Scientist: The target is a DinB family protein from Nocardia, possibly just one domain.

Target: MTDLDVSGGSSAAGWRELGDAELVDVADKLRSLVWSWRMDNLMRLLVVFGWQDPIFKSPDWVRFDSGLGPGTCDVMGRDGEAERIEVAVTTLAADDAAGRAGVHDAFARMTTALTATLGEPSARIADVIPEIRWSGEETTLLLTDLLLMVRLRLVTNTWLAEYDEANGVQGQSTI

Starting binder, a 73-residue minibinder: MSEEEIKELKEELKELKEYFKEKGLPIRAKIVEYALSKLEELHSKGNEKGLEFFDAELDQFIIIIESYLEKNK

Predicted structure:
């Protein structure tokens, strides 16, 4: 009966979060991903990640089931070019102080786990929406605390530079 | 986004924030408040590039907002 004492599953409230091994596996797959970055060529992602057929599909936004429930994986783009792959690494928390605390704690644990595997982050955003970044050559991996869930995101450096310019350094850009 | 689209979106976000407050969903209300504050800042500064990327900010929370709206449709 000792094995039953470590059932691993919590039945409380249906809240789920990836364990460290699963989280690191998704992060490694995202960072090592080699594909076309085209919105009309998402089949590579299904093979790599084991995602199921799309739940929702439009020219610039496709949603897959990542195994944490419907709508937990999204690929977003613009004009046929994919720019972001976003994977929920927790389910949606209860909308109260306890749920918020759970998300905050998950974000901290996941930051520690990814730092141990990926090395020191390249940036840490301490804002209303906390975020940790690990820059790569063509893409950046983001861990984002969305207040009621945590998402692991892979974004193109082109998108991230445009986003950062638009949100913080527009007066410093080439005008 | 056109001036009229910005005004319409601002009003929609204000209504959604109050809706979440009335439903006892304070974290969702906080998310909407953050999005609204950002939209108002971008608009008041005439930040056209920031307005083009505003949808990306809202997309960060779309799963949270959408899941609630689906339950209440």
């Amino acid at each position: 009966m000792t094995d039953l004492d470590v059932s691993g599953g919590s039945s409380a409230a249906g809240w789920r979060e990836l364990g460290d091994a699963e989280l690191v596996d998704v992060a490694d797959k995202l960072r090592s991903l080699v594909w076309s970055w085209r919105m009309d060529n998402l089949m590579r992602l299904l093979v790599v990640f084991g995602w199921q057929d799309p739940i929702f599909k439009s020219p610039d936004w496709v949603r897959f089931d990542s195994g944490l429930g419907p709508g937990t994986c999204d690929v977003m783009g613009r004009d046929g070019e994919a720019e972001r792959i976003e994977v929920a690494v927790t389910t949606l928390a209860a909308d109260d102080a306890a749920g918020r605390a759970g998300v905050h704690d998950a974000f901290a644990r996941m930051t520690t786990a990814l730092t141990a595997t990926l090395g020191e982050p390249s940036a840490r955003i301490a804002d209303v929406i906390p975020e940790i970044r690990w820059s790569g050559e063509e893409t950046t991996l983001l861990l984002t605390d969305l207040l009621l869930m945590v998402r692991l995101r892979l974004v193109t450096n082109t998108w991230l530079a445009e986003y950062d310019e638009a949100n913080g350094v527009q007066g410093q850009s080439t005008i | 986004m056109s001036e009229e689209e910005i005004k319409e979106l601002k009003e929609e976000l204000k209504e959604l924030k109050e809706y979440f407050k009335e439903k006892g969903l304070p974290i969702r209300a906080k998310i909407v408040e953050y999005a609204l504050s950002k939209l108002e800042e971008l608009h008041s500064k005439g930040n056209e590039k920031g307005l083009e990327f505003f949808d990306a900010e809202l997309d960060q929370f779309i799963i949270i907002i959408e899941s609630y709206l689906e339950k209440n449709k």

Where does it sit?

Colleague: Its second and third helices lie across the target's loops around D95 and L148, a strand surface including W61 and R84, and the helix carrying Y163. Every structure and binding outcome here is computed, not measured.

Scientist: Take L25K, E57D and I64V. Binder L25 touches target D95, E57 hydrogen-bonds to Y163, and I64 rests against L92, L146, L148 and M149.

Colleague: Computed binding holds steady, so the starting design remains the incumbent. V64 loses target L92, but the other contacts survive, which may explain the tolerance.

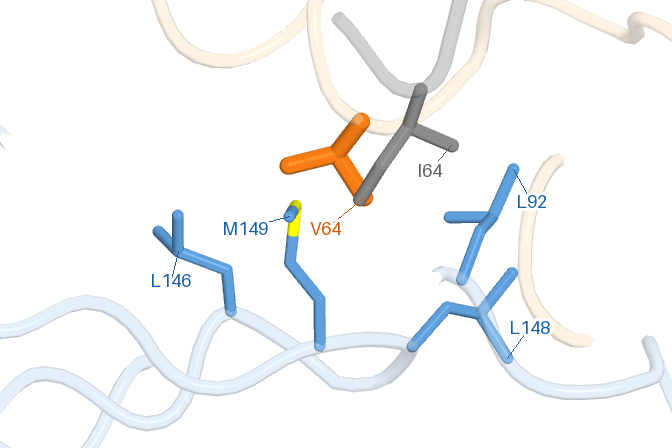
I64V near target L92, L146, L148 and M149, with the old side chain gray, the new orange and target residues blue. In every panel, a dashed line is a polar contact in that particular model; the text counts only contacts that most of the models share.

Scientist: What about N47L, I63E and I64W? Binder N47 hydrogen-bonds to the backbone of target A166, while I63 shares M149 with I64.

Colleague: Predicted affinity falls. The pose shifts, L47 loses the hydrogen bond, E63 lies against target W61, and W64 keeps only M149. Tryptophan may be too bulky here.

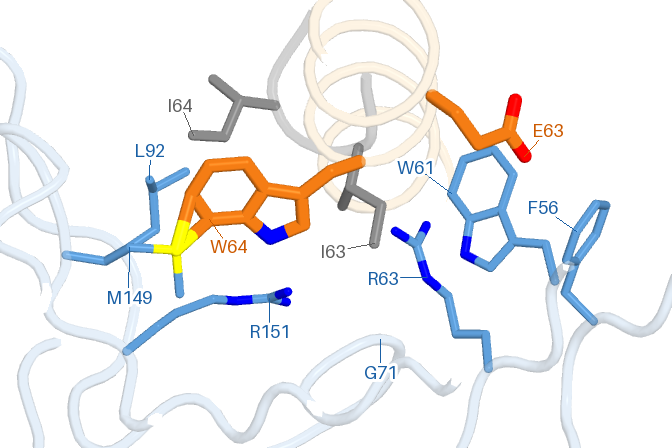
I64W and I63E near target W61, L92 and M149, with the old binder overlaid on the new pose.

Scientist: And I27V with A56R? Binder I27 contacts target D95, R100, L147 and L148, while A56 grazes R84 and W159.

Colleague: The predicted effect is neutral, though the binder moves. V27 trades target R100 for D96. R56 pairs with target E162 but approaches R78, so attraction and repulsion may cancel.

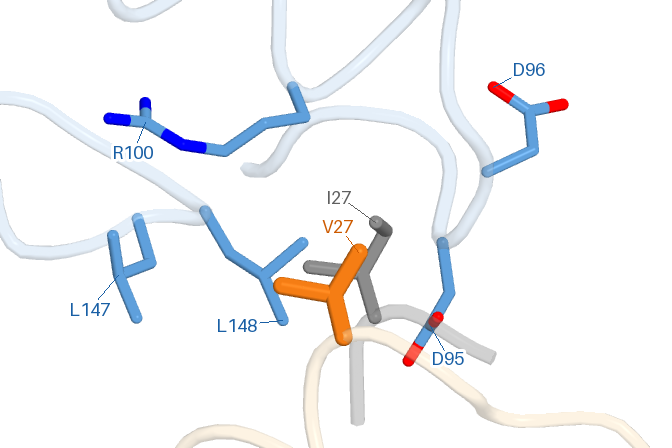
I27V near target D95, D96, R100, L147 and L148.

Scientist: Suppose we make R28E and E66R. Binder R28 forms a salt bridge with target D95, and E66 forms one with R63.

Colleague: That is predicted to weaken binding sharply. No reliable pose emerges, plausibly because both reversals put like charges together.

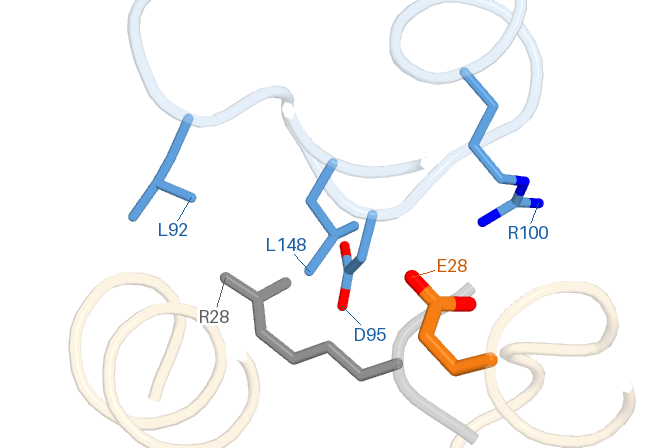
R28E with target L92, D95, R100 and L148.

Scientist: How about Y34H, F53Y and I62V? Binder Y34 touches target V128 and I129, F53 touches E162, Y163 and A166, and I62 touches W61.

Colleague: Computed binding goes up, making this the incumbent. H34 and V62 keep their partners, while Y53 adds hydrogen bonds to target R78 and E162. Its hydroxyl probably suits that charged rim, though no edit is isolated.

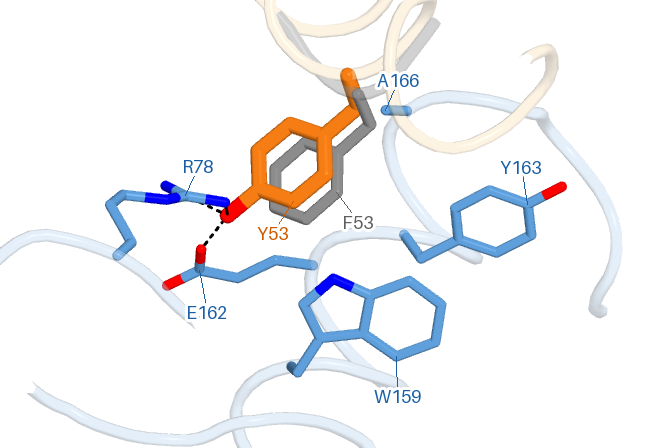
F53Y near target R78, W159, E162, Y163 and A166.

Scientist: Consider E57D, D59H and Q60L. Binder E57 bonds to target Y163, D59 touches W61 and pairs with R84, and Q60 meets L146.

Colleague: Predicted affinity is about the same, so the incumbent stays. D57 and L60 keep their partners. H59 loses the salt bridge but reaches target M76, perhaps an even trade.

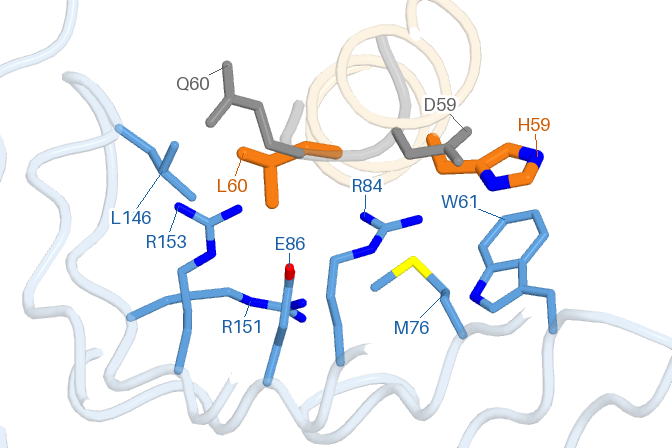
Q60L and D59H near target W61, M76, R84 and L146.

Scientist: What do I63V, I64V and K71Q do? Both binder isoleucines touch target M149, I64 also meets the neighboring leucines, and K71 has no lasting partner.

Colleague: They give a poorer predicted binder. V63 keeps target M149, V64 loses L146, and Q71 remains free. Shortening adjacent side chains together may loosen the packing.

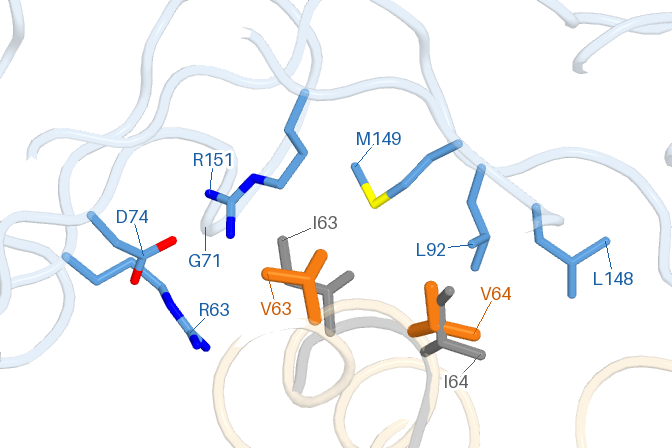
I64V and I63V near target L92, L148 and M149.

Scientist: Then I64L, E66Q and Y68M? Binder I64 occupies that greasy patch, E66 pairs with target R63, and Y68 makes no regular contact.

Colleague: The predicted effect is negative. M68 reaches target L92, but L64 retains only M149 and Q66 cannot form the salt bridge. Either loss could matter.

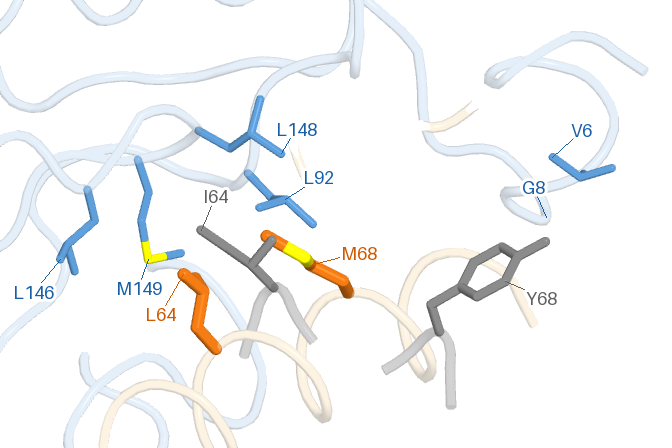
I64L and Y68M near target L92, L146, L148 and M149.

Scientist: Take R28K, E66M and K71G. Binder R28 holds target D95 through backbone and side chain and touches L148. E66 pairs with R63, and K71 is free.

Colleague: Computed binding goes down steeply. K28 keeps its backbone bond and target L148, but both salt bridges vanish, and M66 and G71 have no steady partners. Glycine may also destabilize the helix.

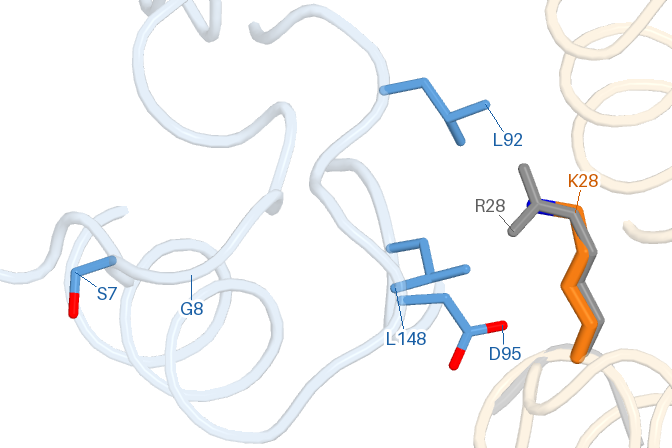
R28K near target L92, D95 and L148.

Scientist: What of R28L, D59E and Y68W? Again binder R28 holds target D95 and L148, D59 meets W61 and R84, and Y68 has no steady contact.

Colleague: This mutant is a better predicted binder and becomes the incumbent. E59 keeps its partners and adds target M76, while W68 reaches L92. L28 keeps the backbone bond and L148, so its salt bridge seems dispensable. That points toward losing E66 as a cause of the earlier drops.

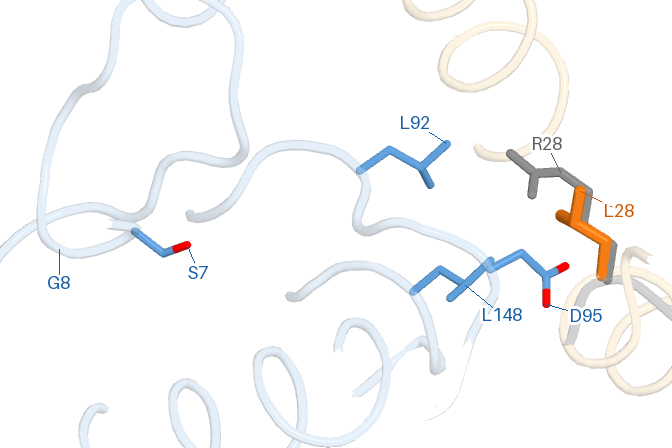
R28L near target L92, D95 and L148.

Scientist: And E52K, A56G and W68Y? Binder E52 brushes target R78, A56 sits against Y163, and W68 against L92.

Colleague: Predicted affinity falls a long way. Y68 still touches target L92, K52 grazes R78, and G56 loses Y163. The contacts hardly explain so large a drop, though like charges and a more flexible helix could contribute.

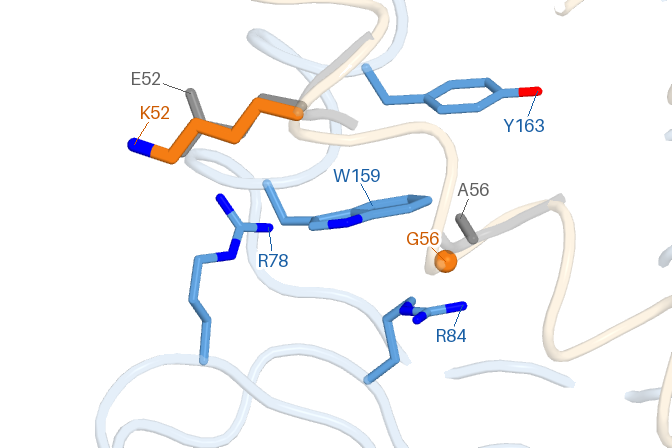
A56G and E52K near target R78, R84, W159 and Y163.

Scientist: Consider L42H with E57D. Binder L42 only skims target A166, and E57 hydrogen-bonds to Y163.

Colleague: The pair is predicted to strengthen binding and is carried forward. H42 hydrogen-bonds to target N167, and D57 keeps its bond while nestling against Y163. E57D appeared in two neutral mutants, so the histidine's new polar contact is the likelier contributor, though it is never tried alone.

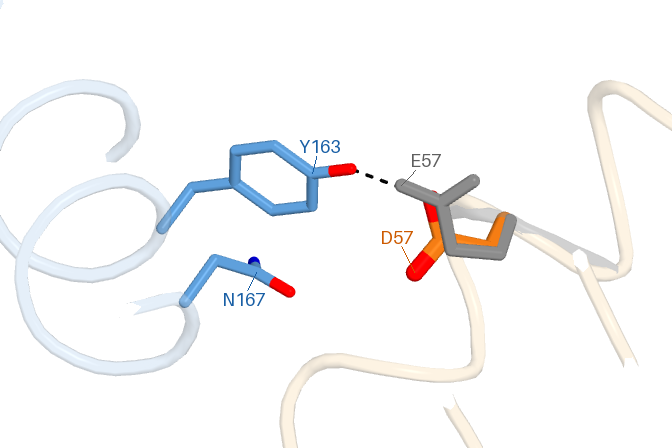
E57D near target Y163 and N167.

Scientist: How do L25I, H42K and K49R fare? Binder L25 touches target D95, H42 bonds to and rests on N167, and K49 pairs with E162 and E165.

Colleague: Computed binding goes down. I25 keeps its contact and the polar links persist, but K42 no longer lies against target N167, nor R49 against E165. Close fit may matter alongside charge.

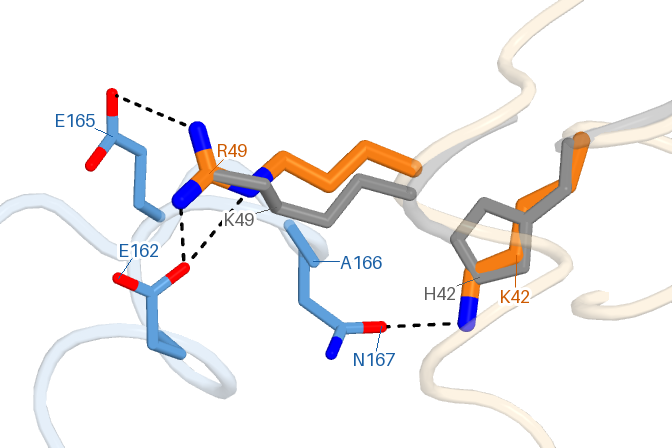
K49R and H42K near target E162, E165, A166 and N167.

Scientist: What about K49L, E59H and I63V? Binder K49 pairs with those target glutamates, E59 pairs with R84, and I63 touches W61, D74 and R151.

Colleague: Predicted binding barely moves, and the incumbent stands. L49 lies against target E165 and A166, H59 hydrogen-bonds to R84, and V63 keeps only R151. Those salt bridges appear replaceable.

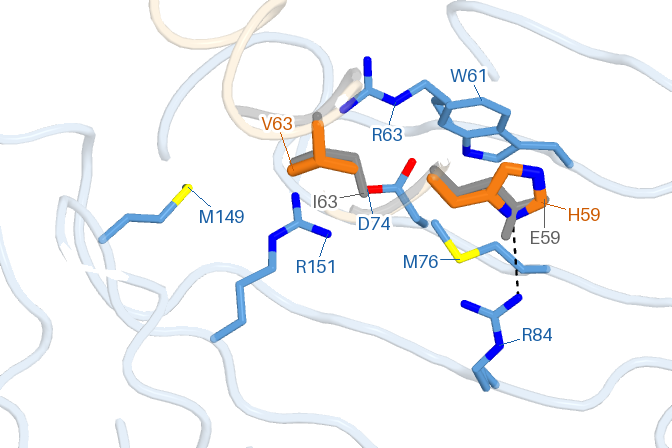
I63V and E59H near target W61, D74, M76, R84 and R151.

Scientist: And L25K with E59H? Binder L25 touches target D95, while E59 meets W61, M76 and R84.

Colleague: Again the predicted effect is neutral. K25 touches target D95 without a salt bridge. H59 keeps its neighbors, with a hydrogen bond to R84 apparently standing in for the charge pair.

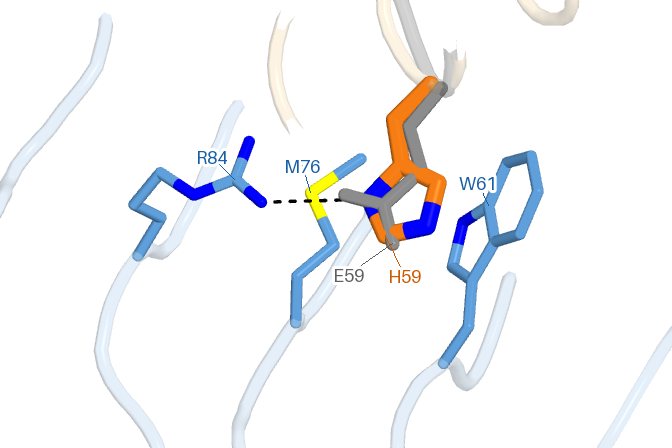
E59H near target W61, M76 and R84.

Scientist: Take E59H, I64V and K71E. Binder E59 pairs with target R84, I64 now only brushes L92, L146 and M149, and K71 bonds to the L92 backbone.

Colleague: Computed binding is essentially unchanged. H59 hydrogen-bonds to target R84, V64 settles against L146 and M149, and E71 touches L92 without the bond. Small gains and losses probably balance.

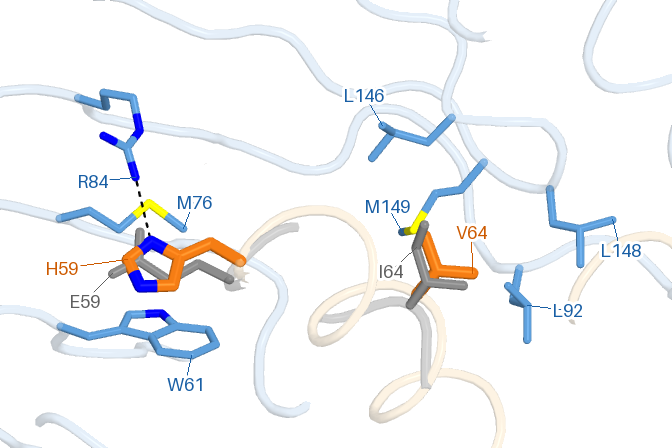
E59H and I64V near target W61, M76, R84, L146 and M149.

Scientist: Which design comes out best?

Colleague: The incumbent carrying R28L, Y34H, L42H, F53Y, E57D, D59E, I62V and Y68W. It is a far better predicted binder than the start, with a confidently modelled interface.

Final binder: MSEEEIKELKEELKELKEYFKEKGLPILAKIVEHALSKLEEHHSKGNEKGLEYFDADLEQFVIIIESWLEKNK

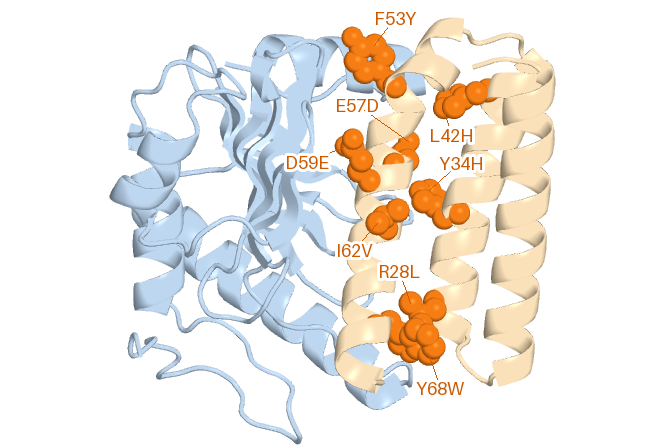
The final complex, with the target pale blue, the binder pale orange and changed side chains as orange spheres.

Scientist: So what does this target want?

Colleague: The predictions favor nonpolar binder residues at 27, 28 and 31 against target L147 and L148, with the backbone of 27 and 28 bonding to D95. Along the target's helix, they favor histidine at binder 42 for N167, and tyrosine at 53, alanine at 56 and an acid at 57 around Y163. Binder 59 suits glutamate or histidine facing target R84, 64 suits isoleucine or valine, and 68 suits tryptophan against target L92.

Keep binder E66 opposite target R63, since every mutant replacing it has weaker predicted binding. The predictions also argue against like charges across the interface, glycine in the third helix, and leucine or tryptophan at 64. All these preferences are inferred from edits made in combination.